The target was a macrophage migration inhibitory factor homolog from Pentapetalae.

Target sequence: MPCLYISTNINLDGVNIDPIFSQATTAVSTIIGKPEKFVMVILKGSVPISFEGNKEPAAYAEIVSMGGINSEVKRKLINTLGTILQSNLSIPRTRFFLKVFDTTVFRTKSKM

Starting nanobody (VHH), numbered sequentially: QVQLVESGGGLVQPGGSLRLSCAASGSISNVYAIGWYRQAPGEQRESVASMFDGEIIWYADSVKGRFTISRDNAKNTVALQMNSLKPEDTAVYYCHAAIERGGRSRQYWGQGTQVTVSS

All structures and effects on binding are estimates from a structure prediction model, and none was measured.

## Mutant 1: Y32W and F52I

In the starting nanobody, the initial reference, Tyr32 of CDR1 lay against target Thr83, and Phe52 of CDR2 against target Gln23, Thr80, Thr83 and Ile84. With Y32W and F52I in place, predicted engagement was far worse. No reliable binding mode emerged, and neither mutation could be blamed individually.

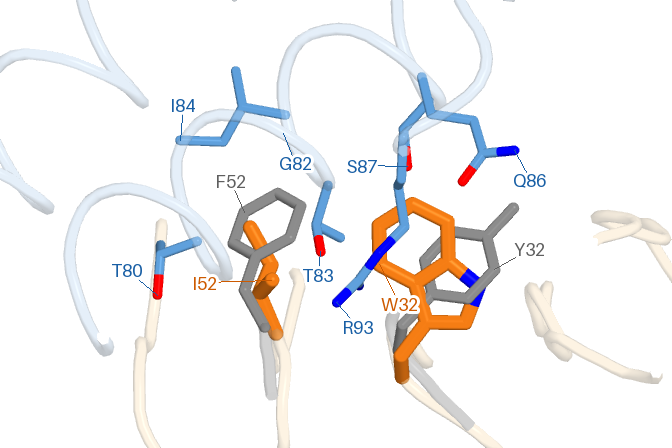
Y32W and F52I overlaid on the reference pose near target Thr83 and Ile84, with old side chains gray, new ones orange and target residues blue. Throughout, dashed lines are the polar contacts of just the one model drawn; the description keeps to bonds found in a majority of the models.

## Mutant 2: S105K

Ser105, in the binder's CDR3, only grazed target Gln86. When S105K was modeled, the complex was destabilized and its geometry became uncertain. So marginal a contact did not explain the loss.

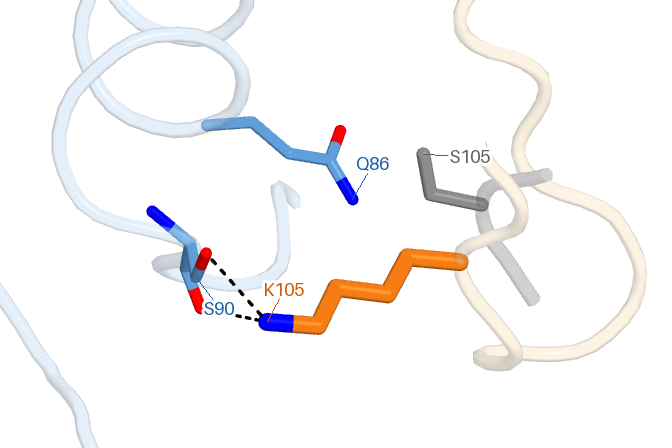
S105K near target Gln86 and Ser90.

## Mutant 3: I56T and Y59W

In the binder's CDR2, Ile56 rested on target Thr30, Ile31 and Thr80, while Tyr59 made no lasting contact. The I56T/Y59W mutant was predicted to bind far more weakly than the reference and could not be placed reliably. A hydroxyl may have suited the largely nonpolar patch poorly, but Y59W could equally have been responsible.

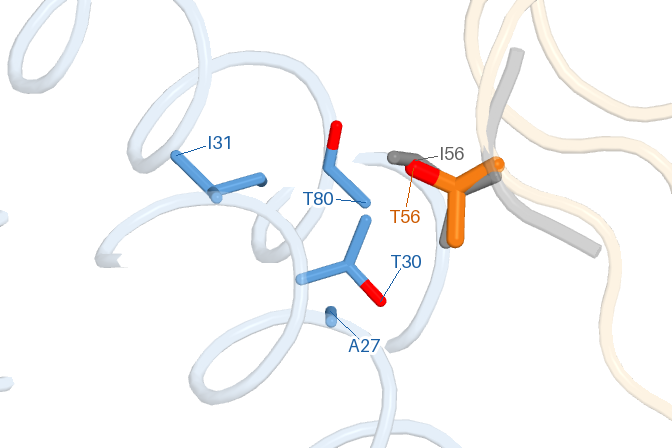
I56T near target Ala27, Thr30, Ile31 and Thr80.

## Mutant 4: D53I and E55N

The binder's Asp53 brushed target Asn79 and Thr80, and its CDR2 neighbor Glu55 formed a salt bridge with target Lys76. With D53I and E55N, binding was expected to fall sharply, and no dependable pose was found. Neutral asparagine cannot form that salt bridge, a plausible cause, though it was not tested alone.

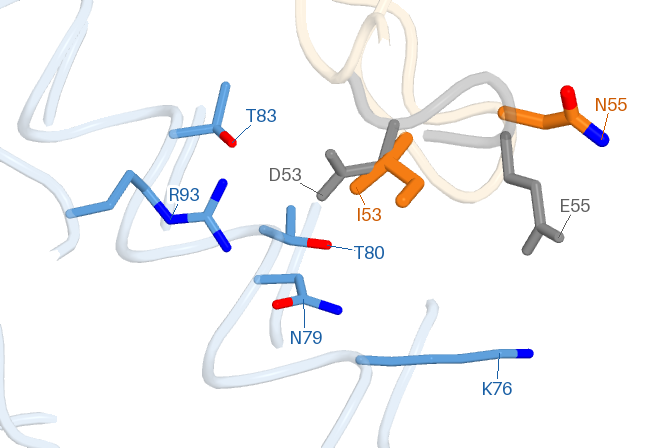
D53I and E55N near target Lys76, Asn79 and Thr80.

## Mutant 5: Y32R and D53N

The binder's Tyr32 touched target Thr83, and Asp53 skimmed Asn79 and Thr80 on the same helix. Swapping in Y32R and D53N left predicted binding about the same, and the reference was retained. Asn53 hydrogen-bonded to target Thr80, while Arg32 kept the Thr83 contact but approached the like-charged target Arg93. Attraction and repulsion may have canceled.

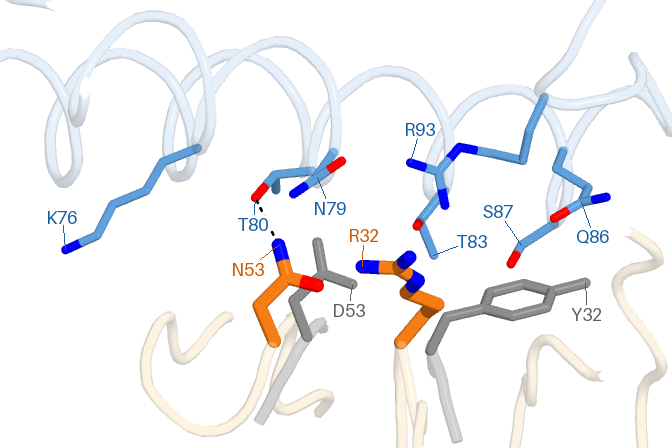
Y32R and D53N near target Thr80, Thr83 and Arg93.

## Mutant 6: Y32W

The binder's Tyr32, which leaned on target Thr83, was replaced alone. Y32W was roughly neutral for predicted binding and was not adopted. The larger ring reached target Arg93 as well as Thr83 without evident benefit. Its tolerance cast suspicion on F52I in mutant 1.

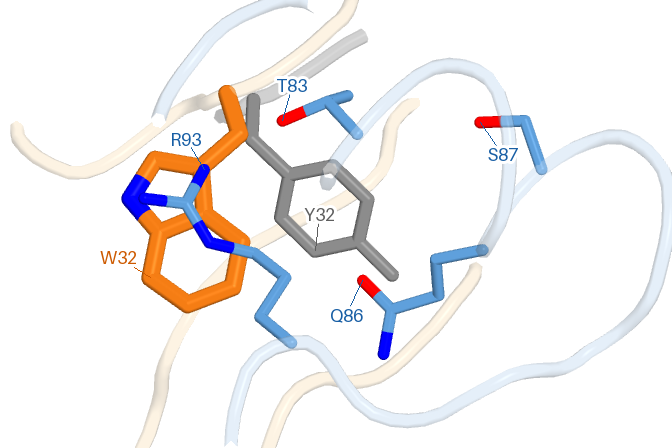
Y32W near target Thr83 and Arg93.

## Mutant 7: Y59V

The binder's Tyr59 had no persistent contact with the target. With Y59V in place, modeled engagement was far poorer than for the reference, and the pose was unreliable. Contacts offered no explanation, although the tyrosine may have supported the conformation of CDR2.

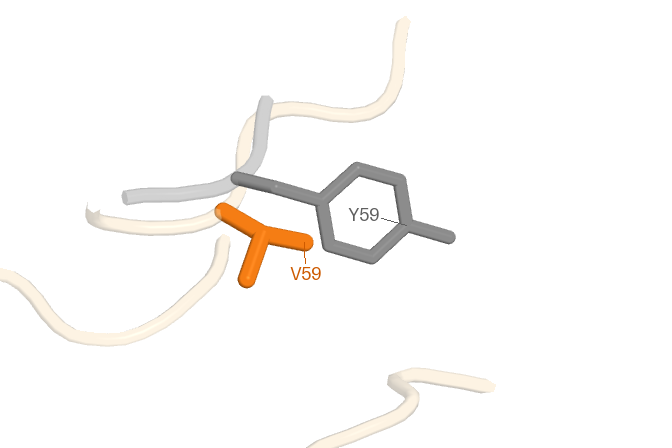
Y59V, with no target residue close enough to be drawn.

## Mutant 8: F52I

The binder's Phe52 bridged two target helices, touching Gln23 on one and Thr80, Thr83 and Ile84 on the other. When F52I was modeled alone, the complex was greatly destabilized and lost any clear geometry. A shorter, branched side chain probably could not replace the flat ring, and this mutation sufficed to account for mutant 1.

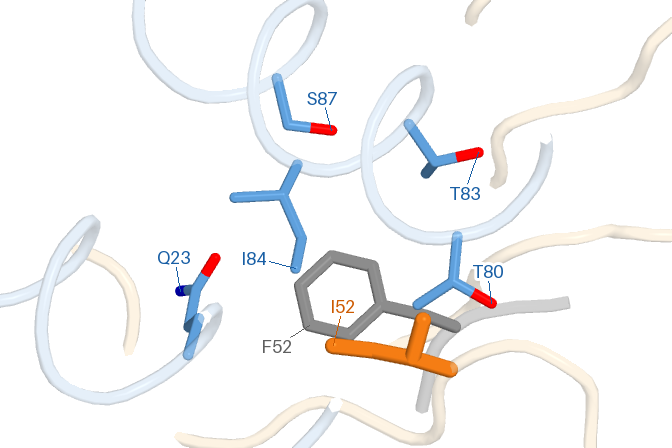
F52I near target Gln23, Thr80, Thr83 and Ile84.

## Mutant 9: I56F

The binder's Ile56 sat among target Thr30, Ile31 and Thr80. The I56F mutant, set against the reference, was a far weaker binder in the prediction, with no settled pose. Both residues are hydrophobic, so the ring's bulk or shape was the likely problem.

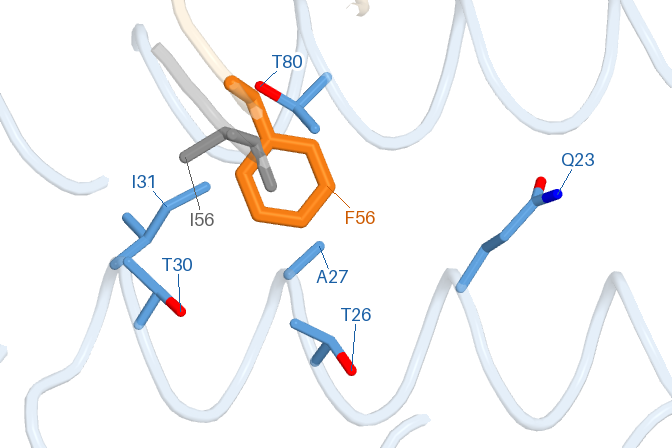
I56F near target Thr30, Ile31 and Thr80.

## Mutant 10: I56V

I56V trimmed one carbon from the same binder side chain, which met target Thr30, Ile31 and Thr80. Binding was expected to increase, and this mutant became the reference. Val56 kept Thr30 and Ile31 and exchanged Thr80 for target Thr26 and Ala27. The smaller side chain apparently nestled more closely against that helix.

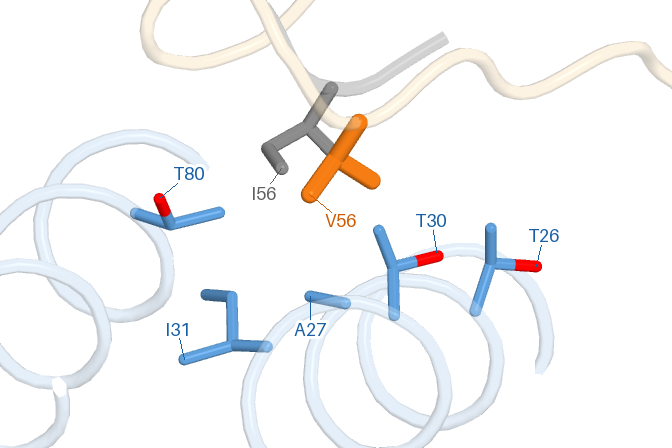
I56V near target Thr26, Ala27, Thr30 and Ile31.

## Mutant 11: V56F and H96N

The binder's Val56 covered target Thr26, Ala27, Thr30 and Ile31, while His96 of CDR3 just reached target Ser87. Swapping in V56F and H96N made predicted binding much weaker and the placement uncertain. Crowding at position 56 was again plausible, leaving the effect of H96N unknown.

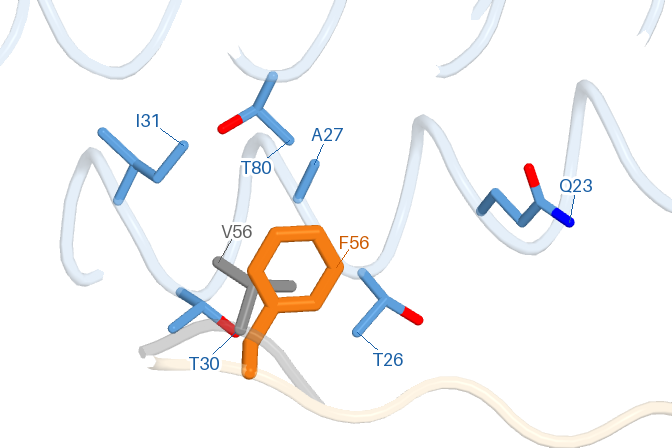
V56F near target Thr26, Ala27, Thr30 and Ile31.

## Mutant 12: Y32H and D53E

In the current reference, the binder's Tyr32 contacted target Thr83 and Arg93, and Asp53 only grazed target Lys76 and Thr80. Together, Y32H and D53E were favorable for predicted binding, giving a new reference. His32 preserved both contacts. Glu53 lay along target Asn79 and Thr80, hydrogen-bonded to Thr83 and formed a salt bridge with Arg93. Its extra methylene probably supplied the reach, although the gain could not be divided between the mutations.

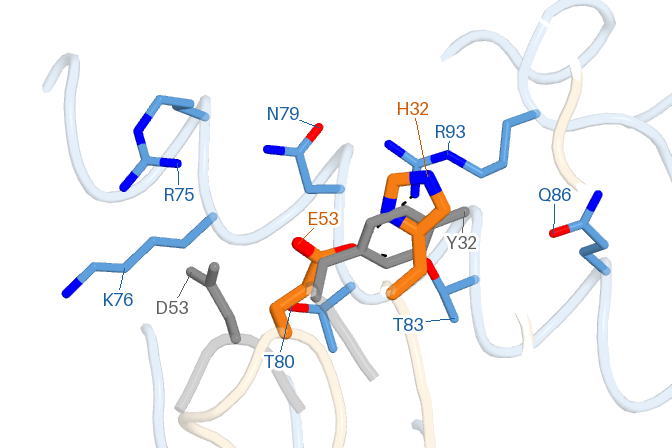
Y32H and D53E near target Asn79, Thr80, Thr83 and Arg93.

## Mutant 13: H96Y and R106W

In the binder's CDR3, His96 brushed target Ser87, and Arg106 had no regular partner on the target. With H96Y and R106W in place, predicted engagement roughly matched the reference, which was kept. Tyr96 hydrogen-bonded to Ser87, and Trp106 found no steady contact. Meanwhile, the binder lost the Glu53 salt bridge and a contact between Val56 and target Thr80, perhaps offsetting the new bond.

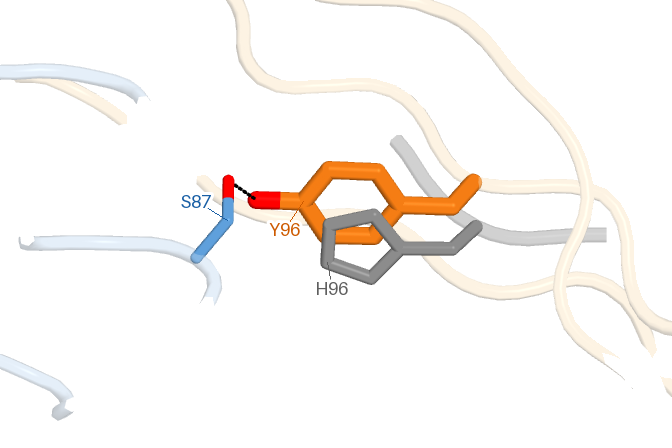
H96Y near target Ser87.

## Mutant 14: F52L and I57L

The binder's Phe52 pressed on target Gln23, Thr80, Thr83 and Ile84, whereas Ile57 of CDR2 scarcely met target Thr26. When F52L and I57L were modeled, the complex was strongly destabilized, with no trustworthy pose. This fitted a need for the ring at position 52, though I57L may have contributed.

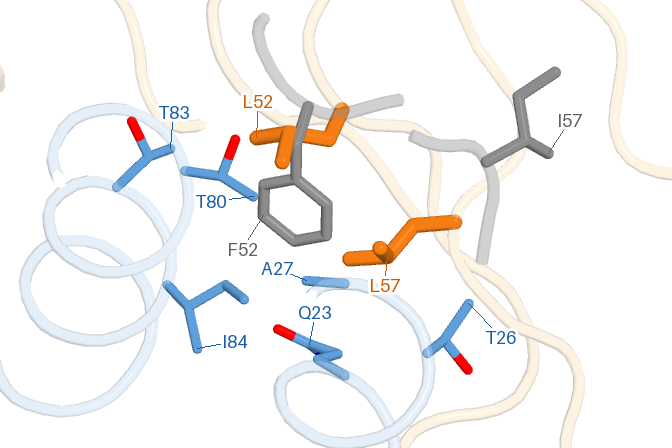
F52L and I57L near target Gln23, Thr26, Thr80 and Ile84.

## Mutant 15: F52Y and V56G

The binder's Phe52 spanned target Gln23, Thr80, Thr83 and Ile84, and Val56 touched target Thr26, Ala27, Thr30, Ile31 and Thr80. The F52Y/V56G mutant was predicted to bind far more weakly and could not be positioned with confidence. Glycine removed a well-packed side chain, and tyrosine added a hydroxyl that may not have fitted. Either could have caused the loss.

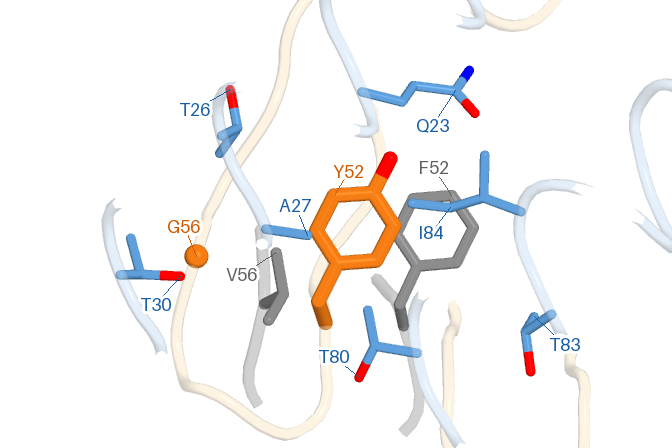
F52Y and V56G near target Gln23, Ala27, Thr30 and Ile84.

## Mutant 16: E53M and A98L

The binder's Glu53 lay on target Asn79 and Thr80, with its hydrogen bond to Thr83 and salt bridge to Arg93, while Ala98 of CDR3 skimmed target Ser87. With E53M and A98L, binding was expected to rise, and both entered the reference. Met53 kept the packing but neither polar bond, and His32 lost target Thr83. Leu98 settled against target Gln86 and Ser87. Added nonpolar contact may have outweighed polar bonds, which must compete with water, but neither mutation was isolated.

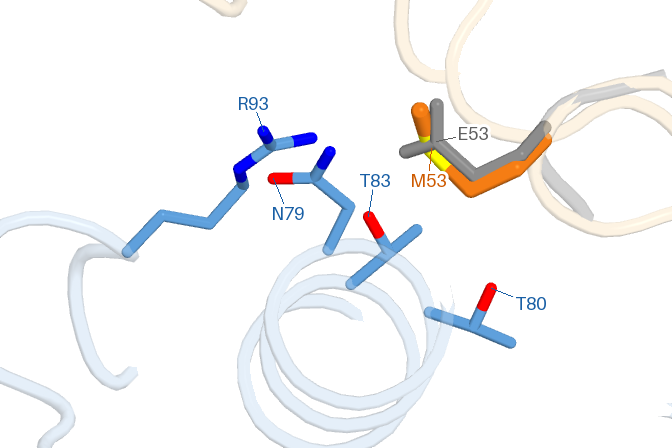
E53M near target Asn79, Thr80, Thr83 and Arg93.

## Mutant 17: I57Y and S105P

The binder's Ile57 and Ser105 made only glancing contact with target Thr26 and Gln86, respectively. Swapping in I57Y and S105P left a far weaker predicted binder with no convincing pose. The old contacts explained little, though a bulky ring in CDR2 or a rigid proline in CDR3 might have distorted either loop.

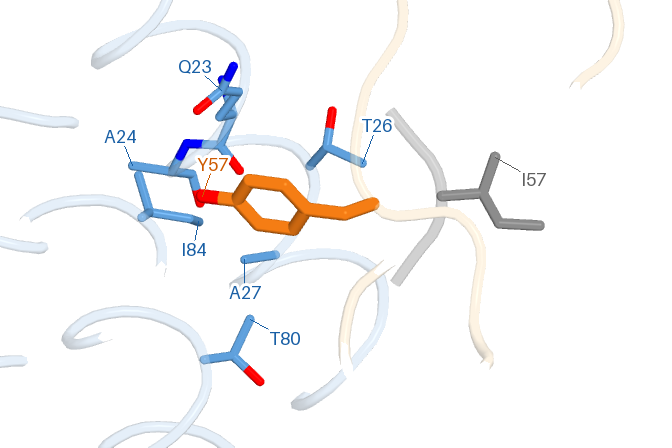
I57Y overlaid on the reference pose near target Gln23, Thr26 and Ala27.

## Mutant 18: V56F

The binder's Val56 fitted against target Thr26, Ala27, Thr30, Ile31 and Thr80. V56F alone was unfavorable for predicted binding. Phe56 no longer touched Thr30 or Ile31. Elsewhere, Glu55 lost its salt bridge to target Lys76, Met53 left target Thr80, and Leu98 left target Ser87. New contacts from His32 and Leu98 to target Thr83, and from Trp58 to target Pro19, did not compensate. The ring seemed to have nudged the whole binder out of position.

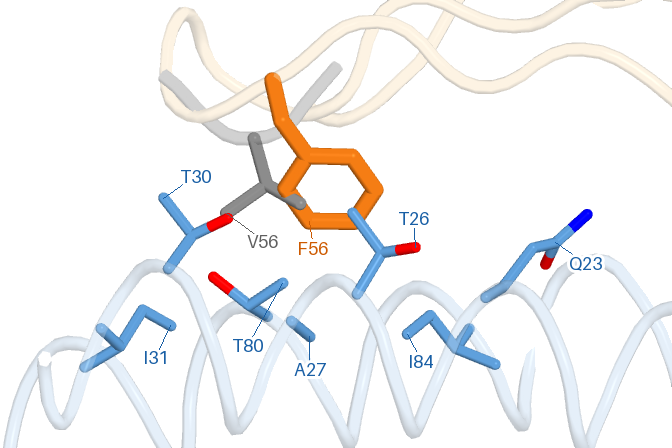
V56F near target Thr26, Ala27, Thr30, Ile31 and Thr80.

## Mutant 19: I57L and L98N

The binder's Ile57 lightly touched target Thr26, and Leu98 rested on target Gln86 and Ser87. With I57L and L98N in place, modeled engagement was far worse and the binding mode unresolved. Polar asparagine may have forfeited the leucine's packing, but I57L, also present in mutant 14, remained a suspect.

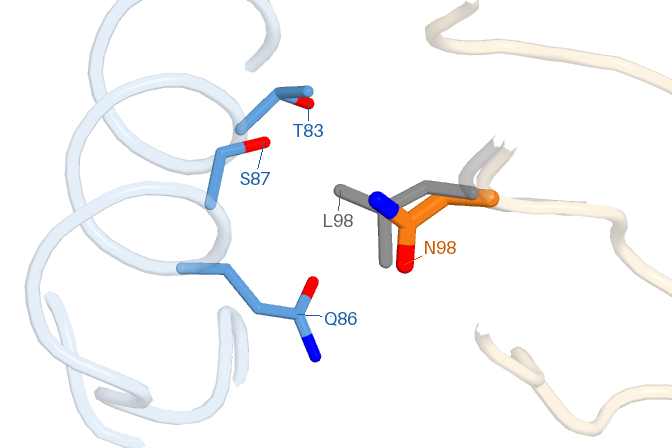
L98N overlaid on the reference pose near target Gln86 and Ser87.

## The resulting design

Mutant 16 was the best design overall. It carried Y32H, D53M, I56V and A98L, and was predicted to bind far better than the starting nanobody, with a confidently modeled interface.

Final sequence: QVQLVESGGGLVQPGGSLRLSCAASGSISNVHAIGWYRQAPGEQRESVASMFMGEVIWYADSVKGRFTISRDNAKNTVALQMNSLKPEDTAVYYCHALIERGGRSRQYWGQGTQVTVSS

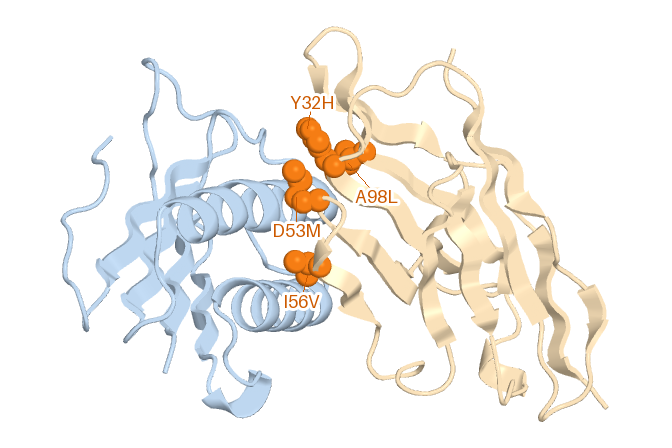
The final complex, with the target pale blue, the binder pale orange and the side chains that differ from the start as orange spheres.

The predictions favored a binder whose CDR2 lay across two target helices. They preferred phenylalanine at position 52, against target Gln23 and Ile84, and a small aliphatic residue, ideally valine, at 56, among target Thr26, Ala27, Thr30, Ile31 and Thr80. Glu55 supplied a negative charge for target Lys76. Trp58, never mutated, hydrogen-bonded to target Ser22 and packed along Ser22, Gln23 and Thr26.

Around this core, the favored combination placed a long side chain at binder position 53, over target Asn79 and Thr80, and leucine at 98, over target Gln86 and Ser87. Position 32, beside target Arg93, accepted several residues.

The predictions argued against isoleucine at 52, phenylalanine at 56, valine at 59 and lysine at 105, each of which did harm alone. Paired mutations gave less direct grounds for leaving Glu55 and Ile57 unchanged. Having little contact with the target did not make a position safe to mutate.